Nanobody mutations against a periplasmic heavy metal sensor

The target is a periplasmic heavy metal sensor from Prevotellaceae.

Target sequence: MKKSLLTLLFAFAAISMVAHPPHKFDPEQFQAELEKFITAEVSLSQAESAAFFPVYRELRKKQRNIFKQIKHYKHVNPTDNKAAAEAIKQQDKLELEMKELLKDYHNKFMTLLPATTVFQILKAEDKFHRQLFKGKK

Starting nanobody, numbered sequentially: QLQLVESGGGLVQAGGSLRLSCTASGRAYAMGWFRQGPGKEREFVALILVSFGPTYYADSVKGRFTISRDNAKNTLYLQMNSLKSEDTAVYYCAAIRVFQALRRTGFYWGKGTRVTVSS

A model of the two together, with the target as the first chain:
Amino acid sequence: MKKSLLTLLFAFAAISMVAHPPHKFDPEQFQAELEKFITAEVSLSQAESAAFFPVYRELRKKQRNIFKQIKHYKHVNPTDNKAAAEAIKQQDKLELEMKELLKDYHNKFMTLLPATTVFQILKAEDKFHRQLFKGKK
Amino acid sequence: QLQLVESGGGLVQAGGSLRLSCTASGRAYAMGWFRQGPGKEREFVALILVSFGPTYYADSVKGRFTISRDNAKNTLYLQMNSLKSEDTAVYYCAAIRVFQALRRTGFYWGKGTRVTVSS
Repeated sequence: MKKSLLTLLFAFAAISMVAHPPHKFDPEQFQAELEKFITAEVSLSQAESAAFFPVYRELRKKQRNIFKQIKHYKHVNPTDNKAAAEAIKQQDKLELEMKELLKDYHNKFMTLLPATTVFQILKAEDKFHRQLFKGKK
Repeated sequence: QLQLVESGGGLVQAGGSLRLSCTASGRAYAMGWFRQGPGKEREFVALILVSFGPTYYADSVKGRFTISRDNAKNTLYLQMNSLKSEDTAVYYCAAIRVFQALRRTGFYWGKGTRVTVSS
């Protein structure tokens, strides 16, 4: 599945809504849990965590903005040919923007941490998402 | 080894301003400011990515603090405005070097400069 990282990031926001449905969703608490998981899984030092996560949070904010725009086009009437064509065009544009964003931030992460550590962080994200989807196959 | 020397700390009234400086003996990929308040752990304040230029801030200081760098003087600055009592801390300059072959991040710290904000 070539889009696994992108798909997991999309699911990340959706998992937050599903995993904590109802009366009060706390995205800051969910982010704190994710950061704790990454820190433990990768064995980040306190200094590494303190330098890395501010940059990571900015990526997450930008990703959420792009997800919101993509979500807008999911509700297009599928029998309206003109609207469907425009939705496909805009979704492809937004997916390219997401890939460019990830590329830029992965490079920024590697100015703070070794590439092997950044790779382990990406694997930890995948693991966190898989644990949330345990039993949903 | 990379040396970092901070200056500019002192006593200031709430609502006031201070400018911290940090002179580095060499280059780093990223530089930043951390602080440690009484009885607290060292916390992130601000970071600048030298190669790319962008800056990052802790939520508690956004809009009040500005990190900047003078490449000619190899000096990092923290402009602190609208200071609050909770900003009282020892402020540490930090530099980050990545050693890819060793799979390590090197963190270099100054000795710190004390900022006290009085009511």

Every structure and outcome here is a computed prediction, not a laboratory measurement.

Step 1. Does the binder bind the target better with R103→W?

Prediction: No, worse. The binder's R103 rests against target T116. With tryptophan there, the nanobody cannot be placed reliably on the target, perhaps because a broad, rigid ring fits less easily than a flexible chain. The starting design remains the running best.

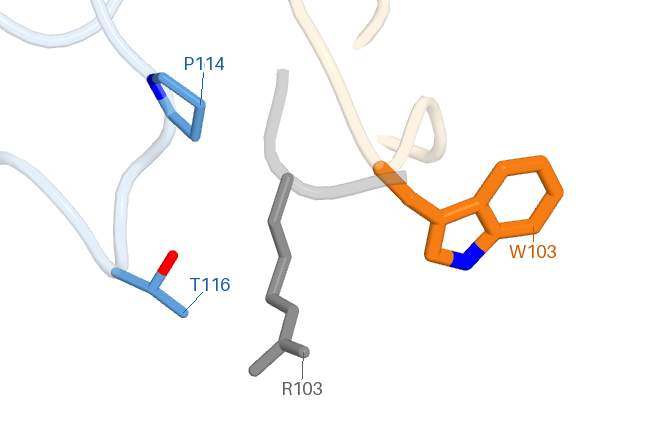
R103→W overlaid on the earlier pose near target P114 and T116, with the old side chain gray, the new one orange and target residues blue. Each close-up shows one of several predicted models, with close polar atoms joined by dashes; only those that persist from model to model count as bonds in the text.

Step 2. Would the binder bind better or worse after R104→L?

Prediction: Worse. Binder R104 only grazes target P114, yet the leucine variant has no dependable pose. The mutation removes a charge and puts in a shorter, branched chain, but so faint a contact does not explain the result. R104 stays.

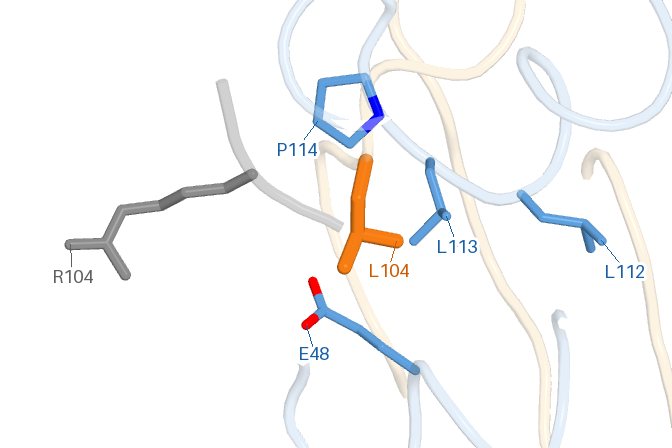
R104→L overlaid on the earlier pose, with target E48, L112, L113 and P114.

Step 3. Is R103→S a neutral change as far as binding goes?

Prediction: Yes, neutral. Serine gives up arginine's packing against target T116 and just brushes that residue and P114. This suggests that the long, charged side chain brings little net benefit. The running best is unchanged.

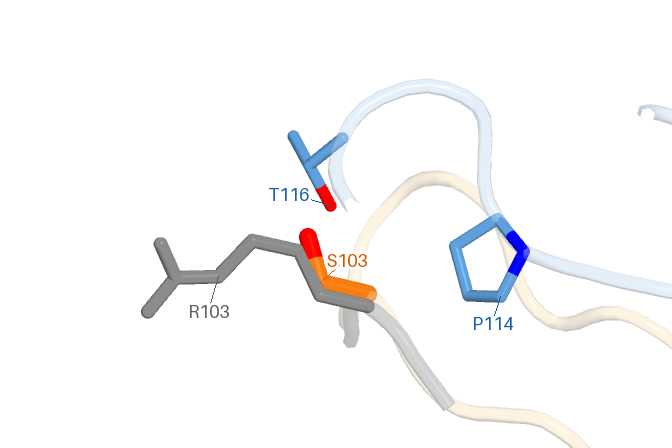
R103→S beside target P114 and T116.

Step 4. Does V98→L improve binding?

Prediction: No, it weakens it. Binder V98 nestles against target T111, L112, L113 and P114, where a helix runs into a loop. Leucine is also hydrophobic, but leaves the binding pose uncertain. Its extra length may be too much for a snug site, and valine is kept.

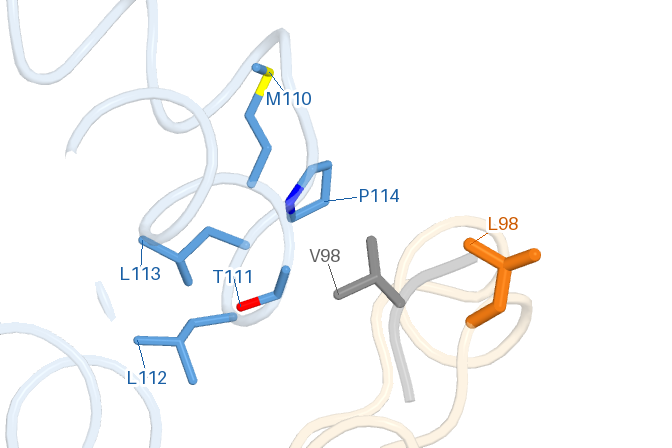
V98→L overlaid on the earlier pose, with target M110 through P114.

Step 5. Would binding be stronger or weaker after R103→G?

Prediction: Stronger. Glycine makes only glancing contact with target P114 and T116, and elsewhere the salt bridge from binder K62 to target E58 disappears. The contacts therefore do not explain the gain. One possibility is that glycine lets the binder's loop adopt a more comfortable backbone shape. G103 joins the running best.

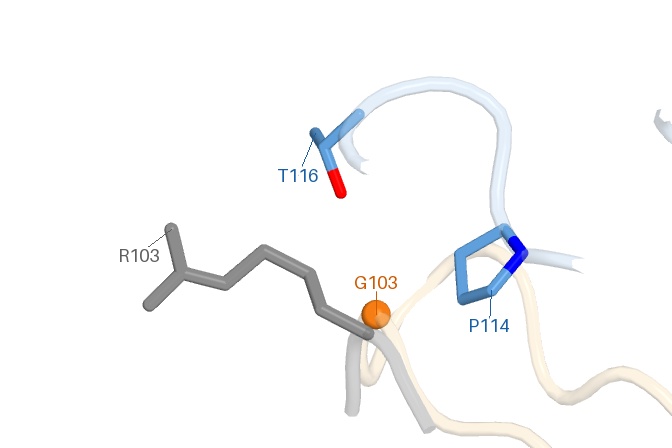
R103→G beside target P114 and T116.

Step 6. Is T105→I neutral for binding?

Prediction: No, it is highly detrimental. Binder T105 forms a hydrogen bond to the backbone of target L112. Isoleucine branches in the same way but is larger and has no hydroxyl, and no convincing complex emerges. Losing that bond is a likely cause, and T105 stays.

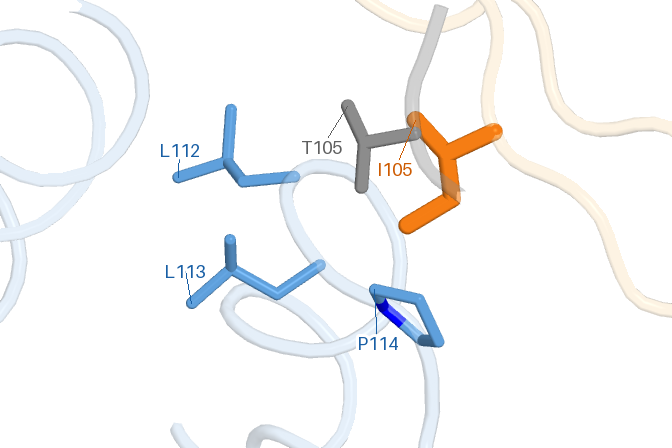
T105→I overlaid on the earlier pose, with target L112, L113 and P114.

Step 7. Does the binder hold the target better with G103→N?

Prediction: No, worse. Glycine lies lightly against target P114 and T116, whereas asparagine leaves the nanobody's placement in doubt. Even a modest polar side chain may cost the loop some useful freedom. G103 is retained.

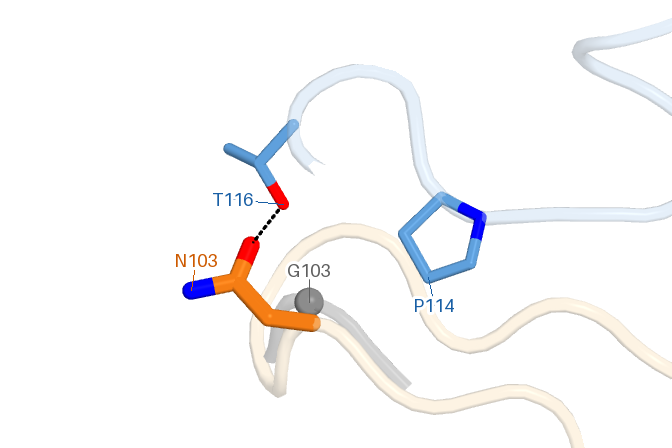
G103→N near target P114 and T116.

Step 8. Would the binder bind better or worse after V98→T?

Prediction: Worse. Threonine nearly matches valine in shape, but swaps a methyl for a hydroxyl. Valine's packing against target T111 through P114 gives way to an uncertain pose, which suggests that this largely nonpolar patch needs hydrophobic character as well as the proper size. V98 stays.

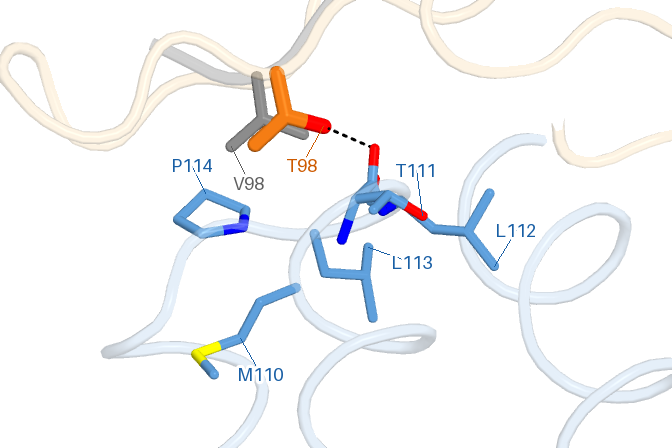
V98→T with target M110 through P114.

Step 9. Is L49→E a neutral mutation?

Prediction: No, binding should be far worse. Binder L49 lies against target K108 and L112. Glutamate could in principle pair with the lysine, but the variant finds no reliable placement. Putting a charge against hydrophobic L112 probably costs more than such a pairing could repay. Leucine is kept.

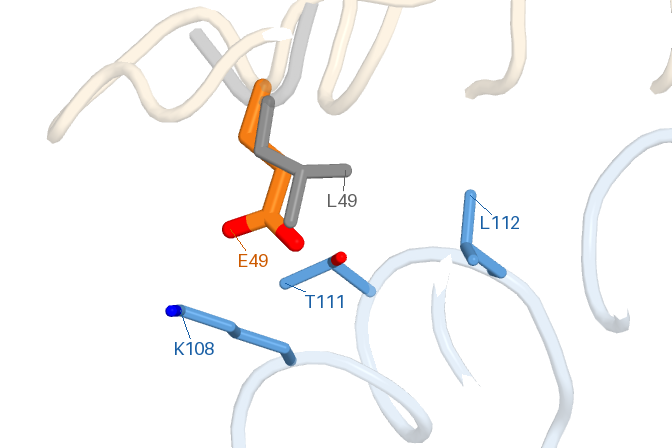
L49→E overlaid on the earlier pose, with target K108, T111 and L112.

Step 10. Does G103→L make for better binding?

Prediction: No, far worse. Glycine's light touch on target P114 and T116 is replaced by a pose too uncertain to read. As with tryptophan, hydrophobic bulk seems poorly suited to this part of the binder's loop. The running best keeps G103.

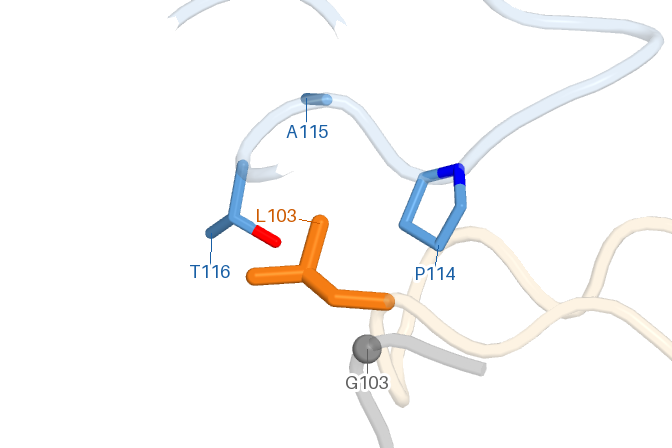
G103→L overlaid on the earlier pose, with target P114, A115 and T116.

Step 11. Would R104→A strengthen or weaken binding?

Prediction: It should weaken it greatly. Trimming binder R104 to a methyl group leaves no trustworthy pose, although the arginine hardly meets target P114. The side chain may help support the binder's own loop, but its target contacts offer no explanation. R104 stays.

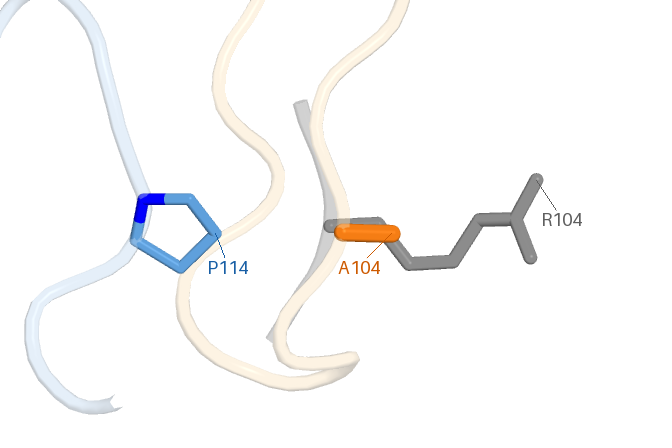
R104→A beside target P114.

Step 12. Is Y29→L neutral as far as binding goes?

Prediction: No, it is beneficial. Tyrosine and leucine at binder position 29 both press against target T111, so the gain involves no new partner. The smaller aliphatic side chain may simply fit better near the end of this target helix. L29 is carried forward alongside G103.

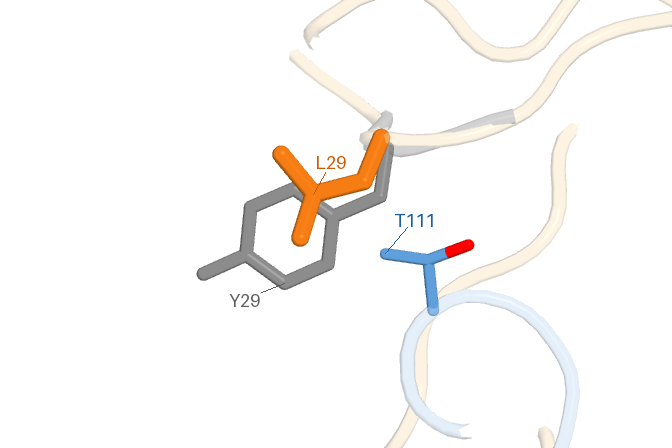
Y29→L beside target T111.

Step 13. Does the binder bind better with P54→D?

Prediction: Yes, better. The binder's P54 scarcely reaches target K108, while aspartate both packs against it and forms a salt bridge. That charge pairing plausibly outweighs a hydrogen bond lost between binder Y56 and target E58. Unlike L49→E, this mutation brings an acid near K108 without sacrificing a hydrophobic contact with target L112. D54 enters the running best.

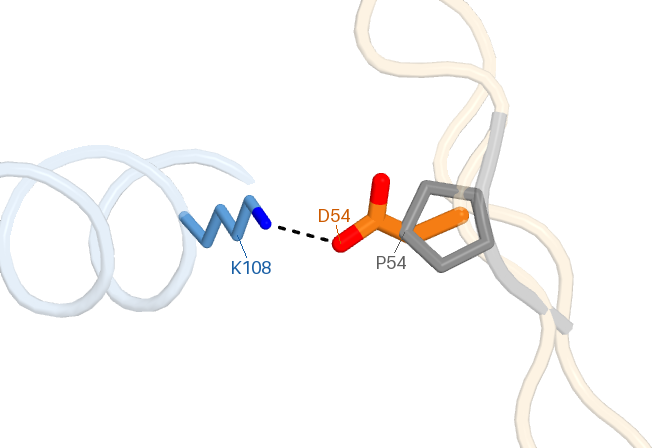
P54→D beside target K108.

Step 14. Would binding be better or worse after Q100→E?

Prediction: Neither, it should be similar. Both residues at binder position 100 lean on target P114 and hydrogen-bond to the backbone of target A115. Their shared shape and hydrogen bonding appear to matter more than charge. The running best keeps Q100.

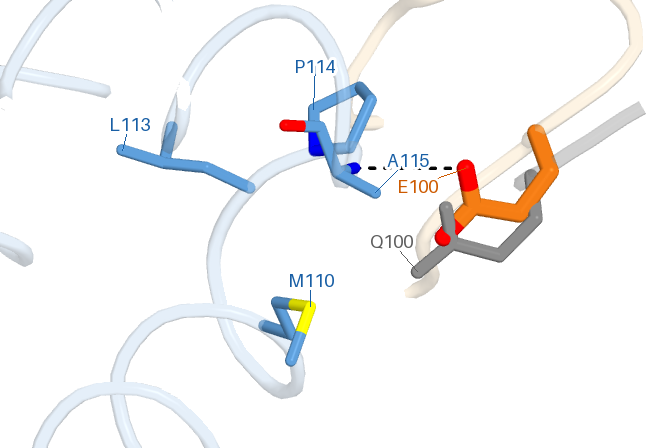
Q100→E with target M110, L113, P114 and A115.

Step 15. Is R104→M a neutral change for binding?

Prediction: Yes, neutral. Methionine skims target P114 just as arginine does, so the positive charge seems dispensable. Given the leucine and alanine results, a long, unbranched chain may be what counts, though those mutations were made in earlier designs. R104 remains.

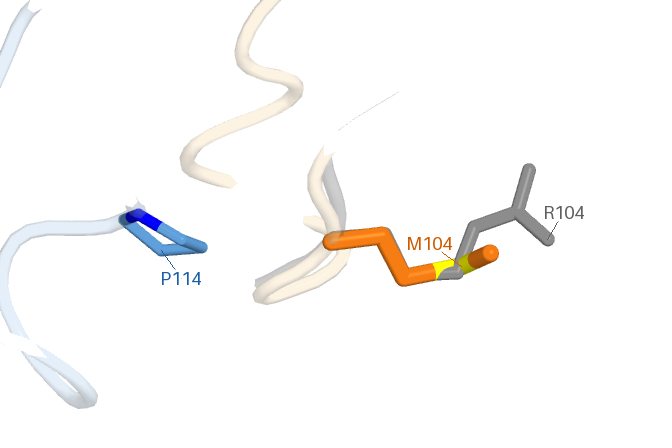
R104→M beside target P114.

Step 16. Does the binder bind the target better with V98→F?

Prediction: No, far worse. Valine's close fit against target T111 through P114 shrinks to faint contact with M110 and P114. Binder F52 also loses its packing against target T111, and binder T105 its hydrogen bond to the target L112 backbone. The ring probably wedges this part of the interface apart. V98 stays.

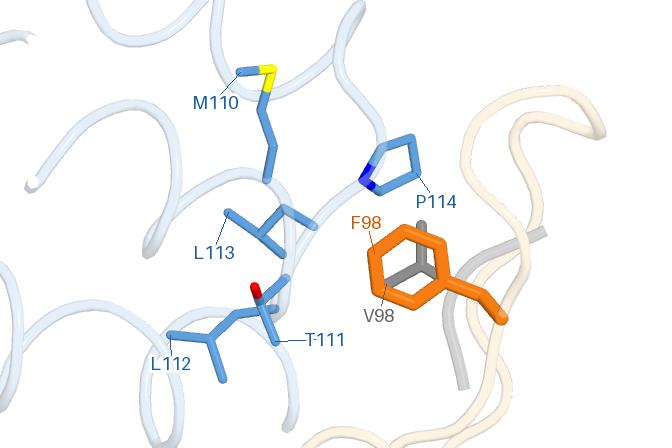
V98→F with target M110 through P114.

The best design overall combines Y29→L, P54→D and R103→G. It is predicted to bind far better than the start, with moderate confidence in the modelled interface.

Final sequence: QLQLVESGGGLVQAGGSLRLSCTASGRALAMGWFRQGPGKEREFVALILVSFGDTYYADSVKGRFTISRDNAKNTLYLQMNSLKSEDTAVYYCAAIRVFQALGRTGFYWGKGTRVTVSS

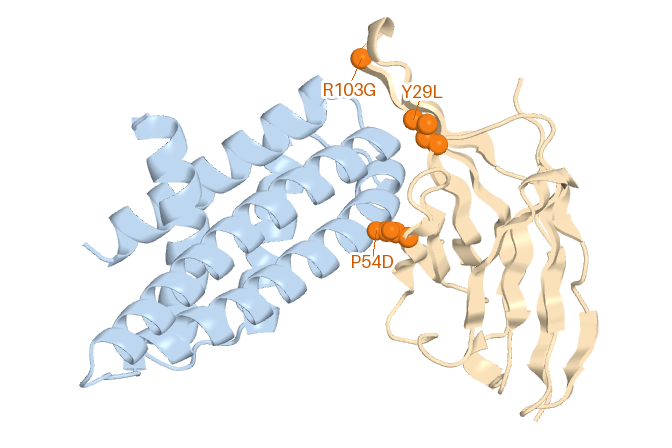
The whole final complex, with the target pale blue, the binder pale orange and the side chains that differ from the start as orange spheres.

What does this target want from a binder? The predictions favor close, mostly hydrophobic packing along target N107 through P114. Binder L47, L49, I96 and V98 gather around target L112, while binder L29 and F52 meet target T111. Polar contacts complete the patch: binder D54 pairs with target K108, and binder T105 and Q100 hydrogen-bond to the target backbone at L112 and A115, respectively.

The binder's aromatic F34, F44, Y56 and F107 cover the target's helical surface between A47 and E58, and the salt bridge from binder K62 to target E58 is present again in the final model. These positions were not varied, so their preferences are untested.

Among the binder positions explored, the predictions favor leucine at 29 and 49, aspartate at 54, valine at 98, glycine at 103 and threonine at 105. They accept glutamine or glutamate at 100, and arginine or methionine at 104. They disfavor an acid at 49, a larger or more polar residue at 98, hydrophobic bulk or asparagine at 103, a short or branched aliphatic chain at 104, and trading the hydroxyl at 105 for a hydrophobic group.